Side-chain edits in a nanobody against a DUF4258 protein

The target is a DUF4258 domain-containing protein from Bacillota: MLDKIRECIKEGKWAMTAHARARAGQRKIKDEEVVYALVNGEILENYPDDPRGPSALILGYTEDKRPLHVVCAFDPSGTLLIITVYEPQPPKWVDEKTRG

The starting binder is a nanobody of 123 residues: QVQLQESGGGLVQAGGSLRLSCAASGQTLSLYAMGWFRQAPGKEREFVALIYLFDGSTYYADSVQGRFTISRDNAETTVYLQMNSLKPEDTAVYYCAANEDDANNRPKAYDYWGQGTQVTVSS

Predicted complex (target, then binder):
Amino acid sequence: MLDKIRECIKEGKWAMTAHARARAGQRKIKDEEVVYALVNGEILENYPDDPRGPSALILGYTEDKRPLHVVCAFDPSGTLLIITVYEPQPPKWVDEKTRG
Amino acid sequence: QVQLQESGGGLVQAGGSLRLSCAASGQTLSLYAMGWFRQAPGKEREFVALIYLFDGSTYYADSVQGRFTISRDNAETTVYLQMNSLKPEDTAVYYCAANEDDANNRPKAYDYWGQGTQVTVSS
Repeated sequence: MLDKIRECIKEGKWAMTAHARARAGQRKIKDEEVVYALVNGEILENYPDDPRGPSALILGYTEDKRPLHVVCAFDPSGTLLIITVYEPQPPKWVDEKTRG
Repeated sequence: QVQLQESGGGLVQAGGSLRLSCAASGQTLSLYAMGWFRQAPGKEREFVALIYLFDGSTYYADSVQGRFTISRDNAETTVYLQMNSLKPEDTAVYYCAANEDDANNRPKAYDYWGQGTQVTVSS
């Protein structure tokens, strides 16, 4: 999955959903920060039972080392969809890798 | 903040039907998904059904696939669970749940919960 995510980013075959754009805007997370986190990130959780096809929670970091969580999937055409993005926070996340 | 209120639970004979409703109020435009979980006595809360609010796509637990249908009212943030061909093993407290940022179908991923509504299926 990580190799396919990086290929999609490299080829420009990606989009943010309307939900993801709204949440990124509220949280002041720039598109370039999301892209950087995805390219350099790791899979934190897999969601193989997502009805849109396999989806995952990606943990990455901005260049200034802020952790980001990016939820993403592939649509039927193979385009990477960024579903939502946020910085992990207590109490839901006790650290950037651990659910509370 | 978002508040969730379930309705529609009750007693029904096996083979019967019920329709549950979940009305969301508050800052509902921030919601990403709404769904249903259930908990039978002495068991863990289990996933039943999920609807993504941005595109209306749905997902079901294997145990209810083909018998239950989740849907929503486009004009308001109300989600319905139509339960058909009910079996005694469907007896549980049914909880409405919602989240802002998570596609995970596990209970820990959901930010908001209703109080629950009892569904009892007699044989």

The target site comprises helical residues H19, R23 and R27, strand residues including E45, Y47, V71, T84 and Y86, the loop from P48 to R52, and loop residues K92 and R99. Numbering is sequential along each chain, not by an antibody scheme. All structures and binding outcomes here are computed rather than measured. Each mutant is compared with the reference, the best design so far, and its edits carry forward only if it becomes the new reference.

The starting binder has no reliable placement on the target, so D101->T, in CDR3, replaces a residue without known partners. The edit seems unfavorable to predicted binding. The mutant is also unplaced, and no contact explains the decline.

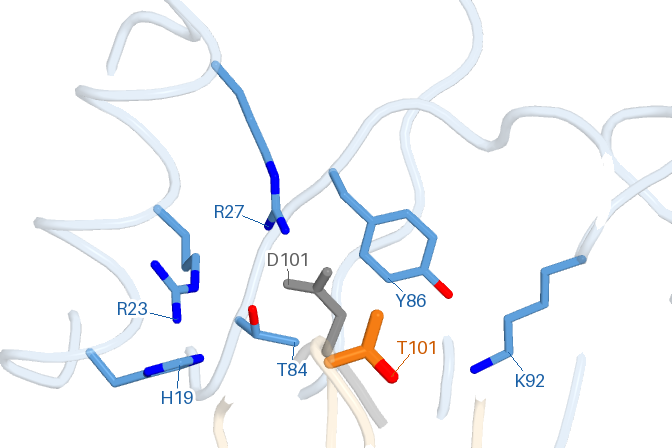
D101->T near target H19, R23, R27 and Y86, with the old side chain gray, the new one orange and target residues blue. The close-ups each come from a single predicted structure, whose polar contacts are dashed; the text goes by what most predictions agree on, which may be fewer bonds.

T58->N exchanges one small polar residue for another in CDR2, again without known partners. The computed outcome is essentially no change, and the binding mode stays unresolved.

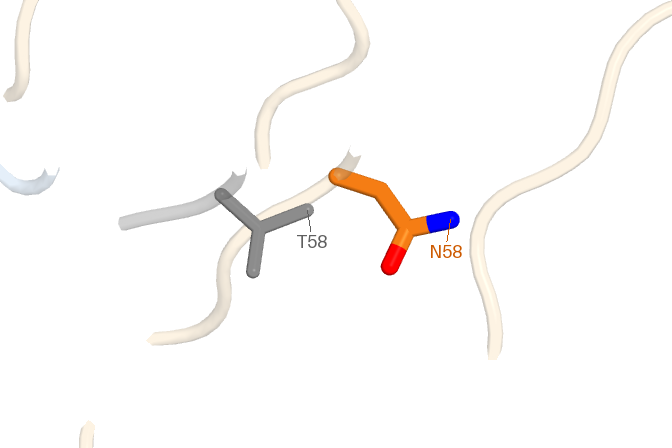
T58->N, with no target residue near enough to draw.

N105->F puts an aromatic ring in place of a CDR3 amide whose contacts are undefined. Predicted affinity is roughly retained. With neither complex settled, this says little about the position.

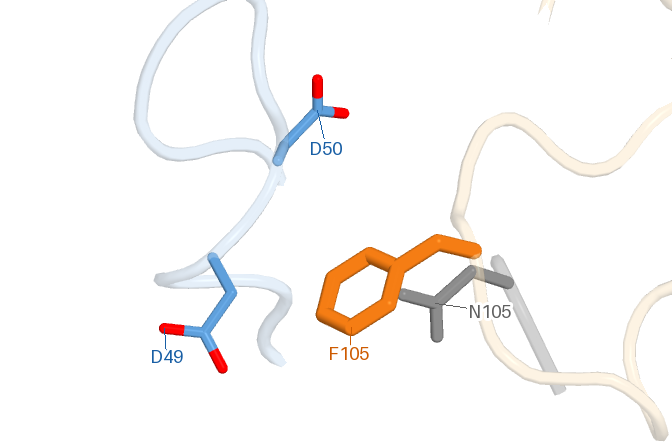
N105->F near target D49 and D50.

A103->G removes a methyl group, also without assigned contacts, from CDR3. Modelled binding improves, and the mutant becomes the reference. The binder now adopts a defined pose, with G103 grazing target R52. Glycine may let the loop bend or approach in a way that a side chain hinders.

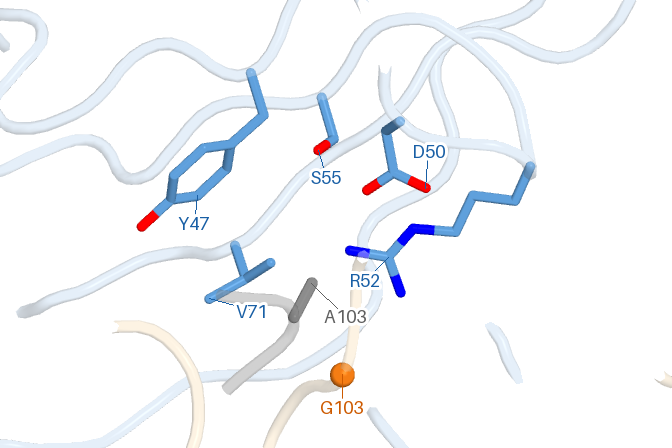
A103->G near target Y47, D50 and R52.

K108->Y replaces a CDR3 lysine that has a backbone hydrogen bond with target R99. Carrying it, the binder is expected to attach less firmly. The pose becomes uncertain again, leaving no contacts from which to read a cause.

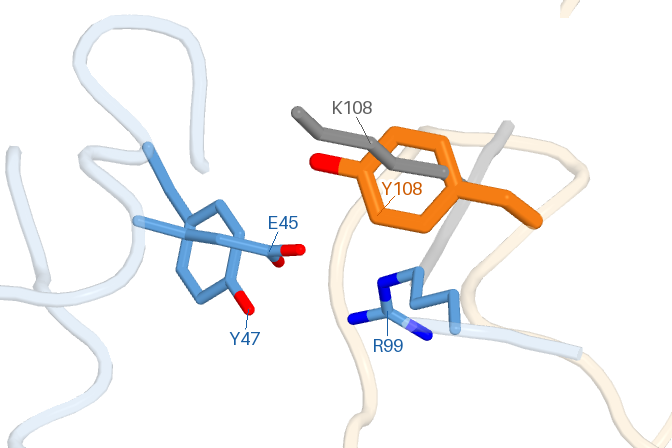
K108->Y near target E45, Y47 and R99.

K108->Y + A109->L repeats that edit and alters the neighboring alanine, which only brushes target R99. The pair appears favorable to predicted binding and enters the reference. Y108 rests against target R99, L109 lightly meets target E45, Y47, K92 and R99, and binder N99 gains a hydrogen bond to target K92. Since tyrosine alone does harm, leucine makes the difference in this background, perhaps by covering surface that alanine cannot reach.

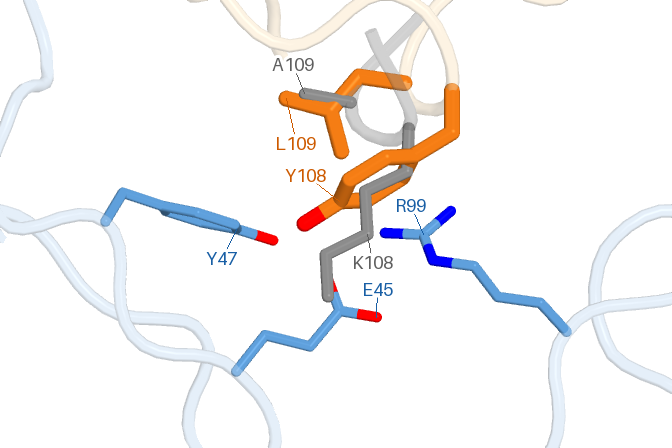
K108->Y + A109->L near target E45, Y47 and R99.

A33->V + F54->D + N99->S alters CDR1, CDR2 and CDR3, respectively. A33 has no persistent partner, F54 lies against target H19, and N99 hydrogen-bonds to target K92. The computed outcome is an improvement, and all three edits are kept. V33 still has no partner, D54 adds a hydrogen bond to its packing against target H19, and S99 only skims target K92. Binder L31 engages target R23 and Q26, while binder S30 and D101 lose bonds to R23 and binder Y32 leaves H19. Aspartate may suit this basic helix, but no edit can be credited individually.

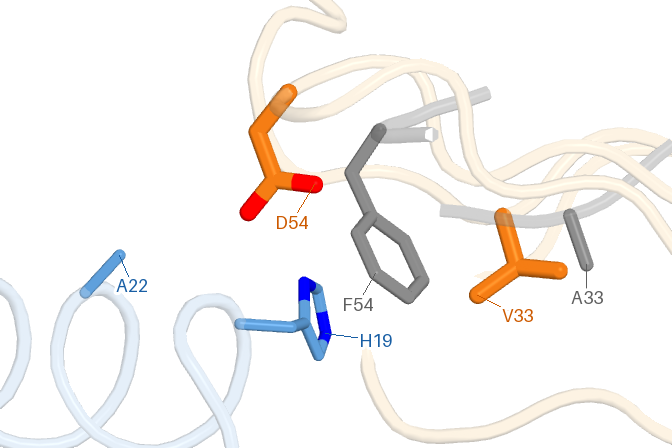
F54->D + A33->V near target H19 and A22.

G103->A + Y108->D replaces the glycine, now backbone-bonded to target R52, and the tyrosine, which hydrogen-bonds to target E45 and lies against target R99. Predicted affinity diminishes. Both new residues make only faint contact, and binder N105 and R106 lose their bonds to target D49. The methyl may distort the loop, and aspartate may be repelled by target E45, though the effects are not separated.

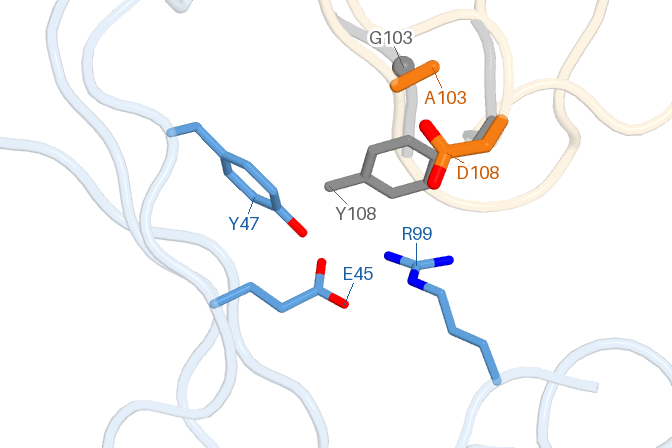
Y108->D + G103->A near target E45, Y47 and R99.

N105->H alters an amide that now hydrogen-bonds to the backbone and side chain of target D49 and sits against target P51. Modelled binding is impaired. Histidine packs along target D49, D50 and P51 without those bonds, suggesting that in this pose packing cannot replace the amide's bonding geometry.

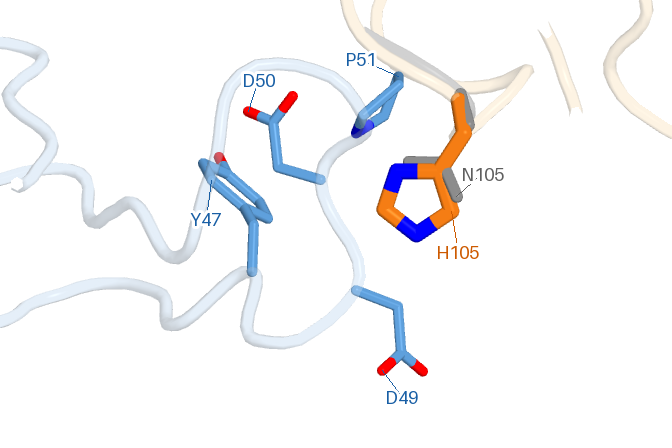
N105->H near target D49, D50 and P51.

E100->Y replaces a CDR3 glutamate that has a backbone hydrogen bond with target R23. The binder is expected to attach far less firmly. It can no longer be placed reliably, possibly because a bulky neutral ring suits the surroundings of target R23 and R27 less than an acid does.

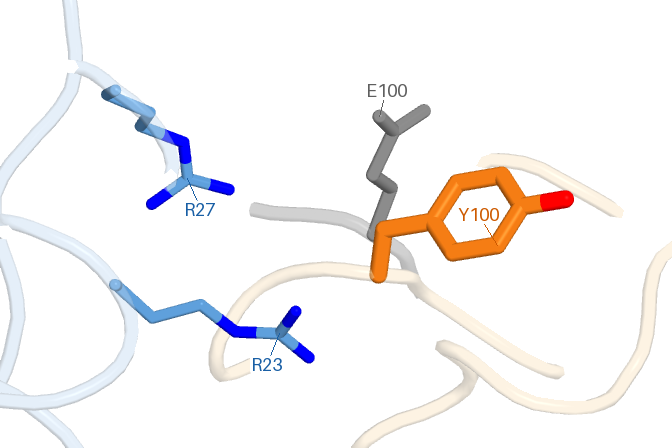
E100->Y near target R23 and R27.

G103->Q adds a long polar side chain at the backbone contact with target R52. It seems strongly unfavorable to predicted binding. The pose shifts, Q103 merely grazes target K92, and binder L31 loses its hold on target R23 and Q26. Together with the alanine results, this suggests that the loop needs glycine's small size or flexibility.

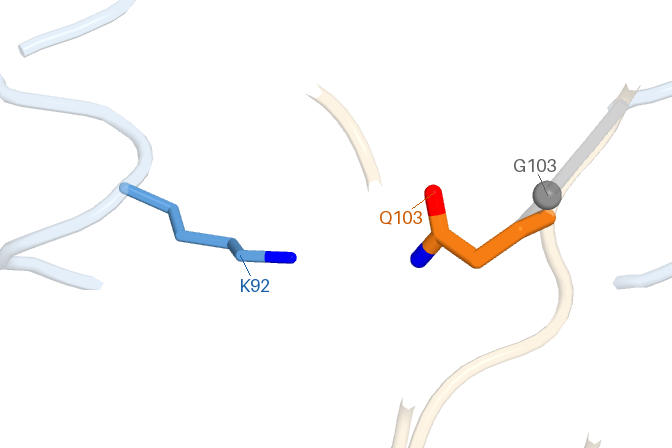
G103->Q near target K92.

N104->W enlarges a CDR3 residue nestled against target D50. The computed outcome is a steep decline. No dependable pose remains, plausibly because the indole cannot fit beside the target loop.

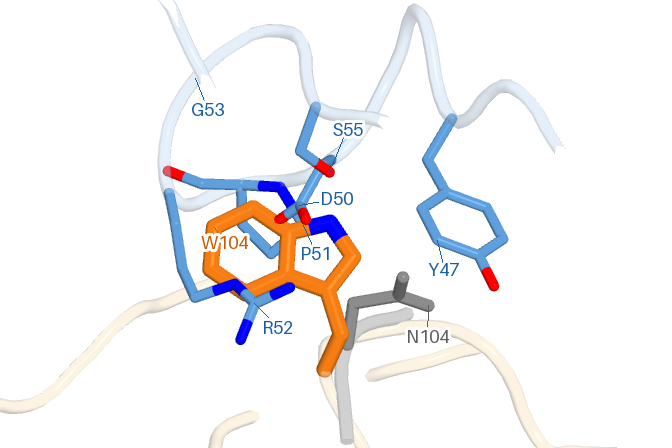
N104->W, overlaid on the earlier pose, near target Y47, D50, P51 and R52.

Y52->L + E100->Q + N104->L alters a CDR2 tyrosine that lies against target H19 and R52 and hydrogen-bonds to the latter, along with the CDR3 partners of target R23 and D50. Predicted affinity falls sharply. The complex is unresolved, and the lost ring, charge or amide could each contribute.

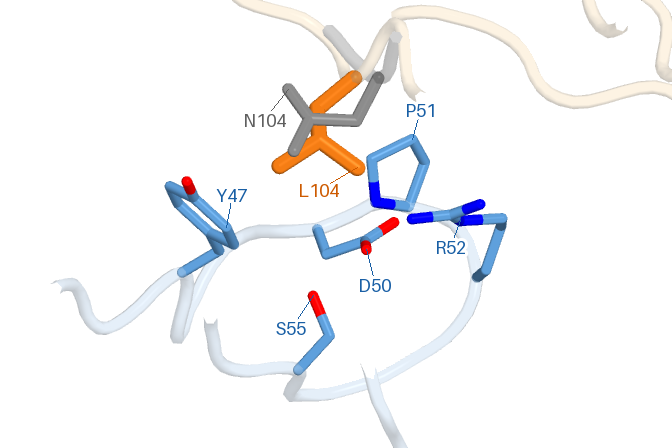
N104->L near target Y47, D50, P51 and R52.

L31->T shortens a CDR1 leucine that packs against target A22, R23 and Q26 and has a backbone hydrogen bond with R23. Modelled binding is severely impaired. Threonine scarcely reaches target R23. Binder D101 loses its salt bridge to target K92, and binder D102 its contacts with target R52 and V71. These distant losses apparently outweigh the gains, which include a salt bridge from binder D54 to target R23.

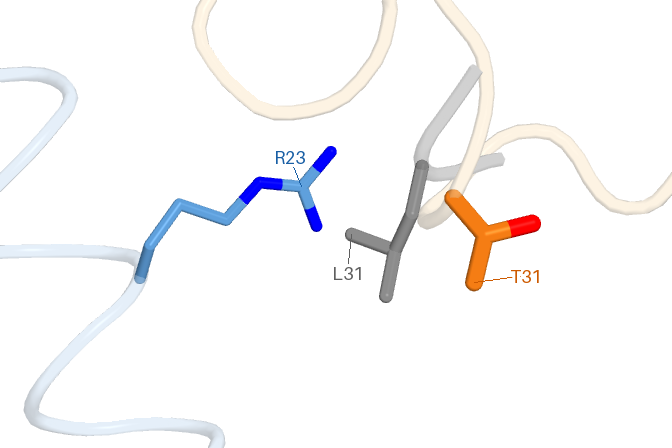
L31->T near target R23, with the earlier binder overlaid on the mutant's pose.

L31->V replaces the same helix-packing leucine with a nonpolar residue shaped like threonine. The binder is expected to attach more firmly, and this mutant becomes the reference. V31 has no lasting target contact, but binder S30 regains its backbone bond with target R23, and binder Y32 and D101 engage target H19 in place of binder Y52 and D54. The benefit therefore seems indirect. A compact nonpolar residue may seat CDR1 better, although the contacts do not explain why threonine differs so much.

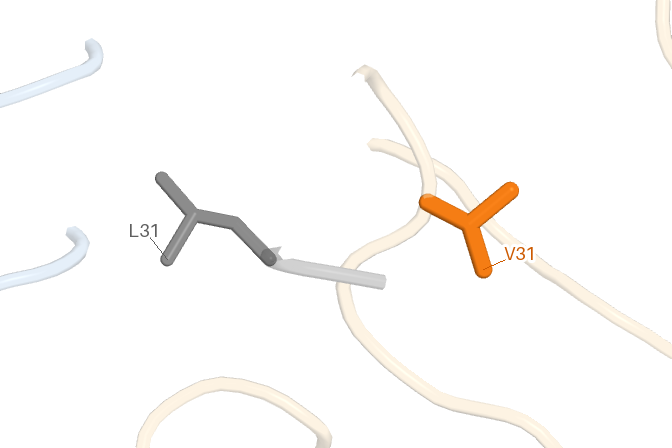
L31->V, with the earlier binder overlaid on the mutant's pose and no target residue near enough to draw.

D101->E + N105->F + R106->S falls entirely within CDR3. D101 forms salt bridges with target R23 and R27 and contacts target H19, T84 and Y86. N105 hydrogen-bonds to target D49, while R106 pairs with that acid and lies against target Y47. The combination appears highly unfavorable to predicted binding. E101 keeps the same partners, but F105 offers only packing, S106 disengages, and binder D102 comes near the like-charged target D50. The lost bonds to target D49 are a likely cause, though no edit is isolated.

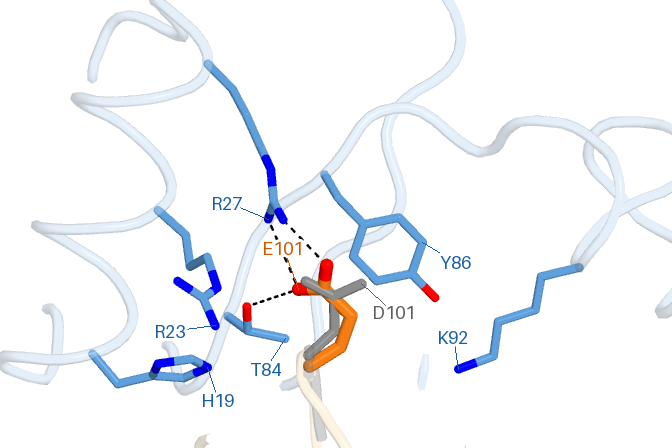
D101->E near target H19, R23, R27, T84 and Y86.

S99->R + N105->V replaces a serine that skims target K92 and the amide bonded to target D49. The computed outcome is a large decline. The binder has no trustworthy placement. Arginine may be repelled by target K92, and valine's side chain cannot hydrogen-bond, so either could be responsible.

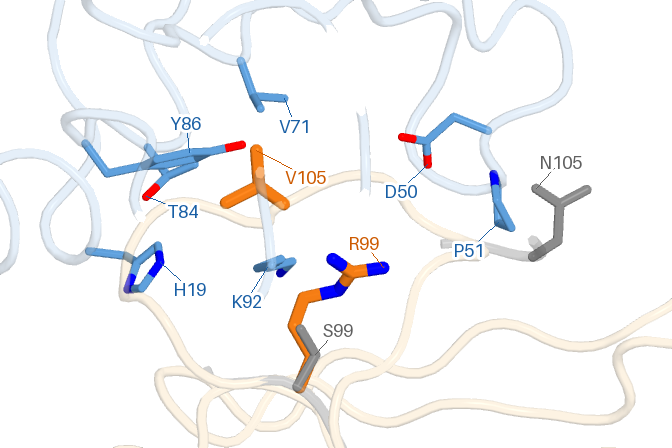
N105->V + S99->R, overlaid on the earlier pose, near target H19, D50, P51 and K92.

The best design overall carries L31->V + A33->V + F54->D + N99->S + A103->G + K108->Y + A109->L. It is predicted to bind far better than the start, through a confidently modelled interface: QVQLQESGGGLVQAGGSLRLSCAASGQTLSVYVMGWFRQAPGKEREFVALIYLDDGSTYYADSVQGRFTISRDNAETTVYLQMNSLKPEDTAVYYCAASEDDGNNRPYLYDYWGQGTQVTVSS

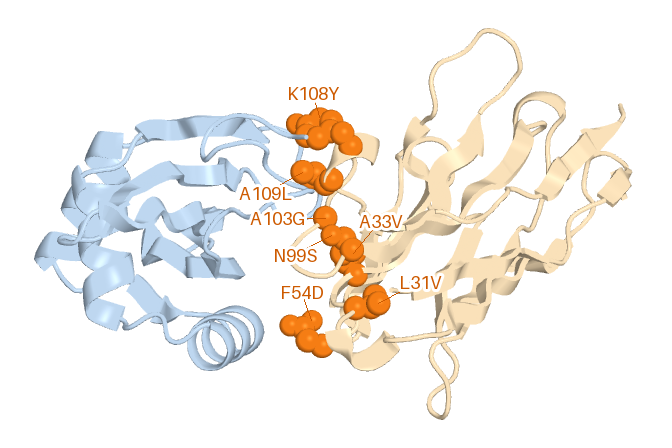
The final complex, with the target pale blue, the binder pale orange and side chains that differ from the start as orange spheres.

The predictions favor an interface carried by CDR3, with charges that complement the target's. Binder E100 and D101 supply acids near target R23 and R27, D102 pairs with target R52, and D111 with target K92. The target's acidic loop is best met by a compact N104, a hydrogen-bonding N105 and a basic R106, preceded by glycine at binder position 103. Around this core, aromatic and nonpolar binder residues provide packing: Y32 against target H19, framework F47 and CDR2 Y52 and Y59 around target P51 and R52, Y108 against target R99, and L109 against target Y47. At binder position 31, valine is preferred to leucine and especially to threonine. The predictions argue against a side chain at 103, bulky rings at 100 or 104, and edits that give up the polar bonds to target D49.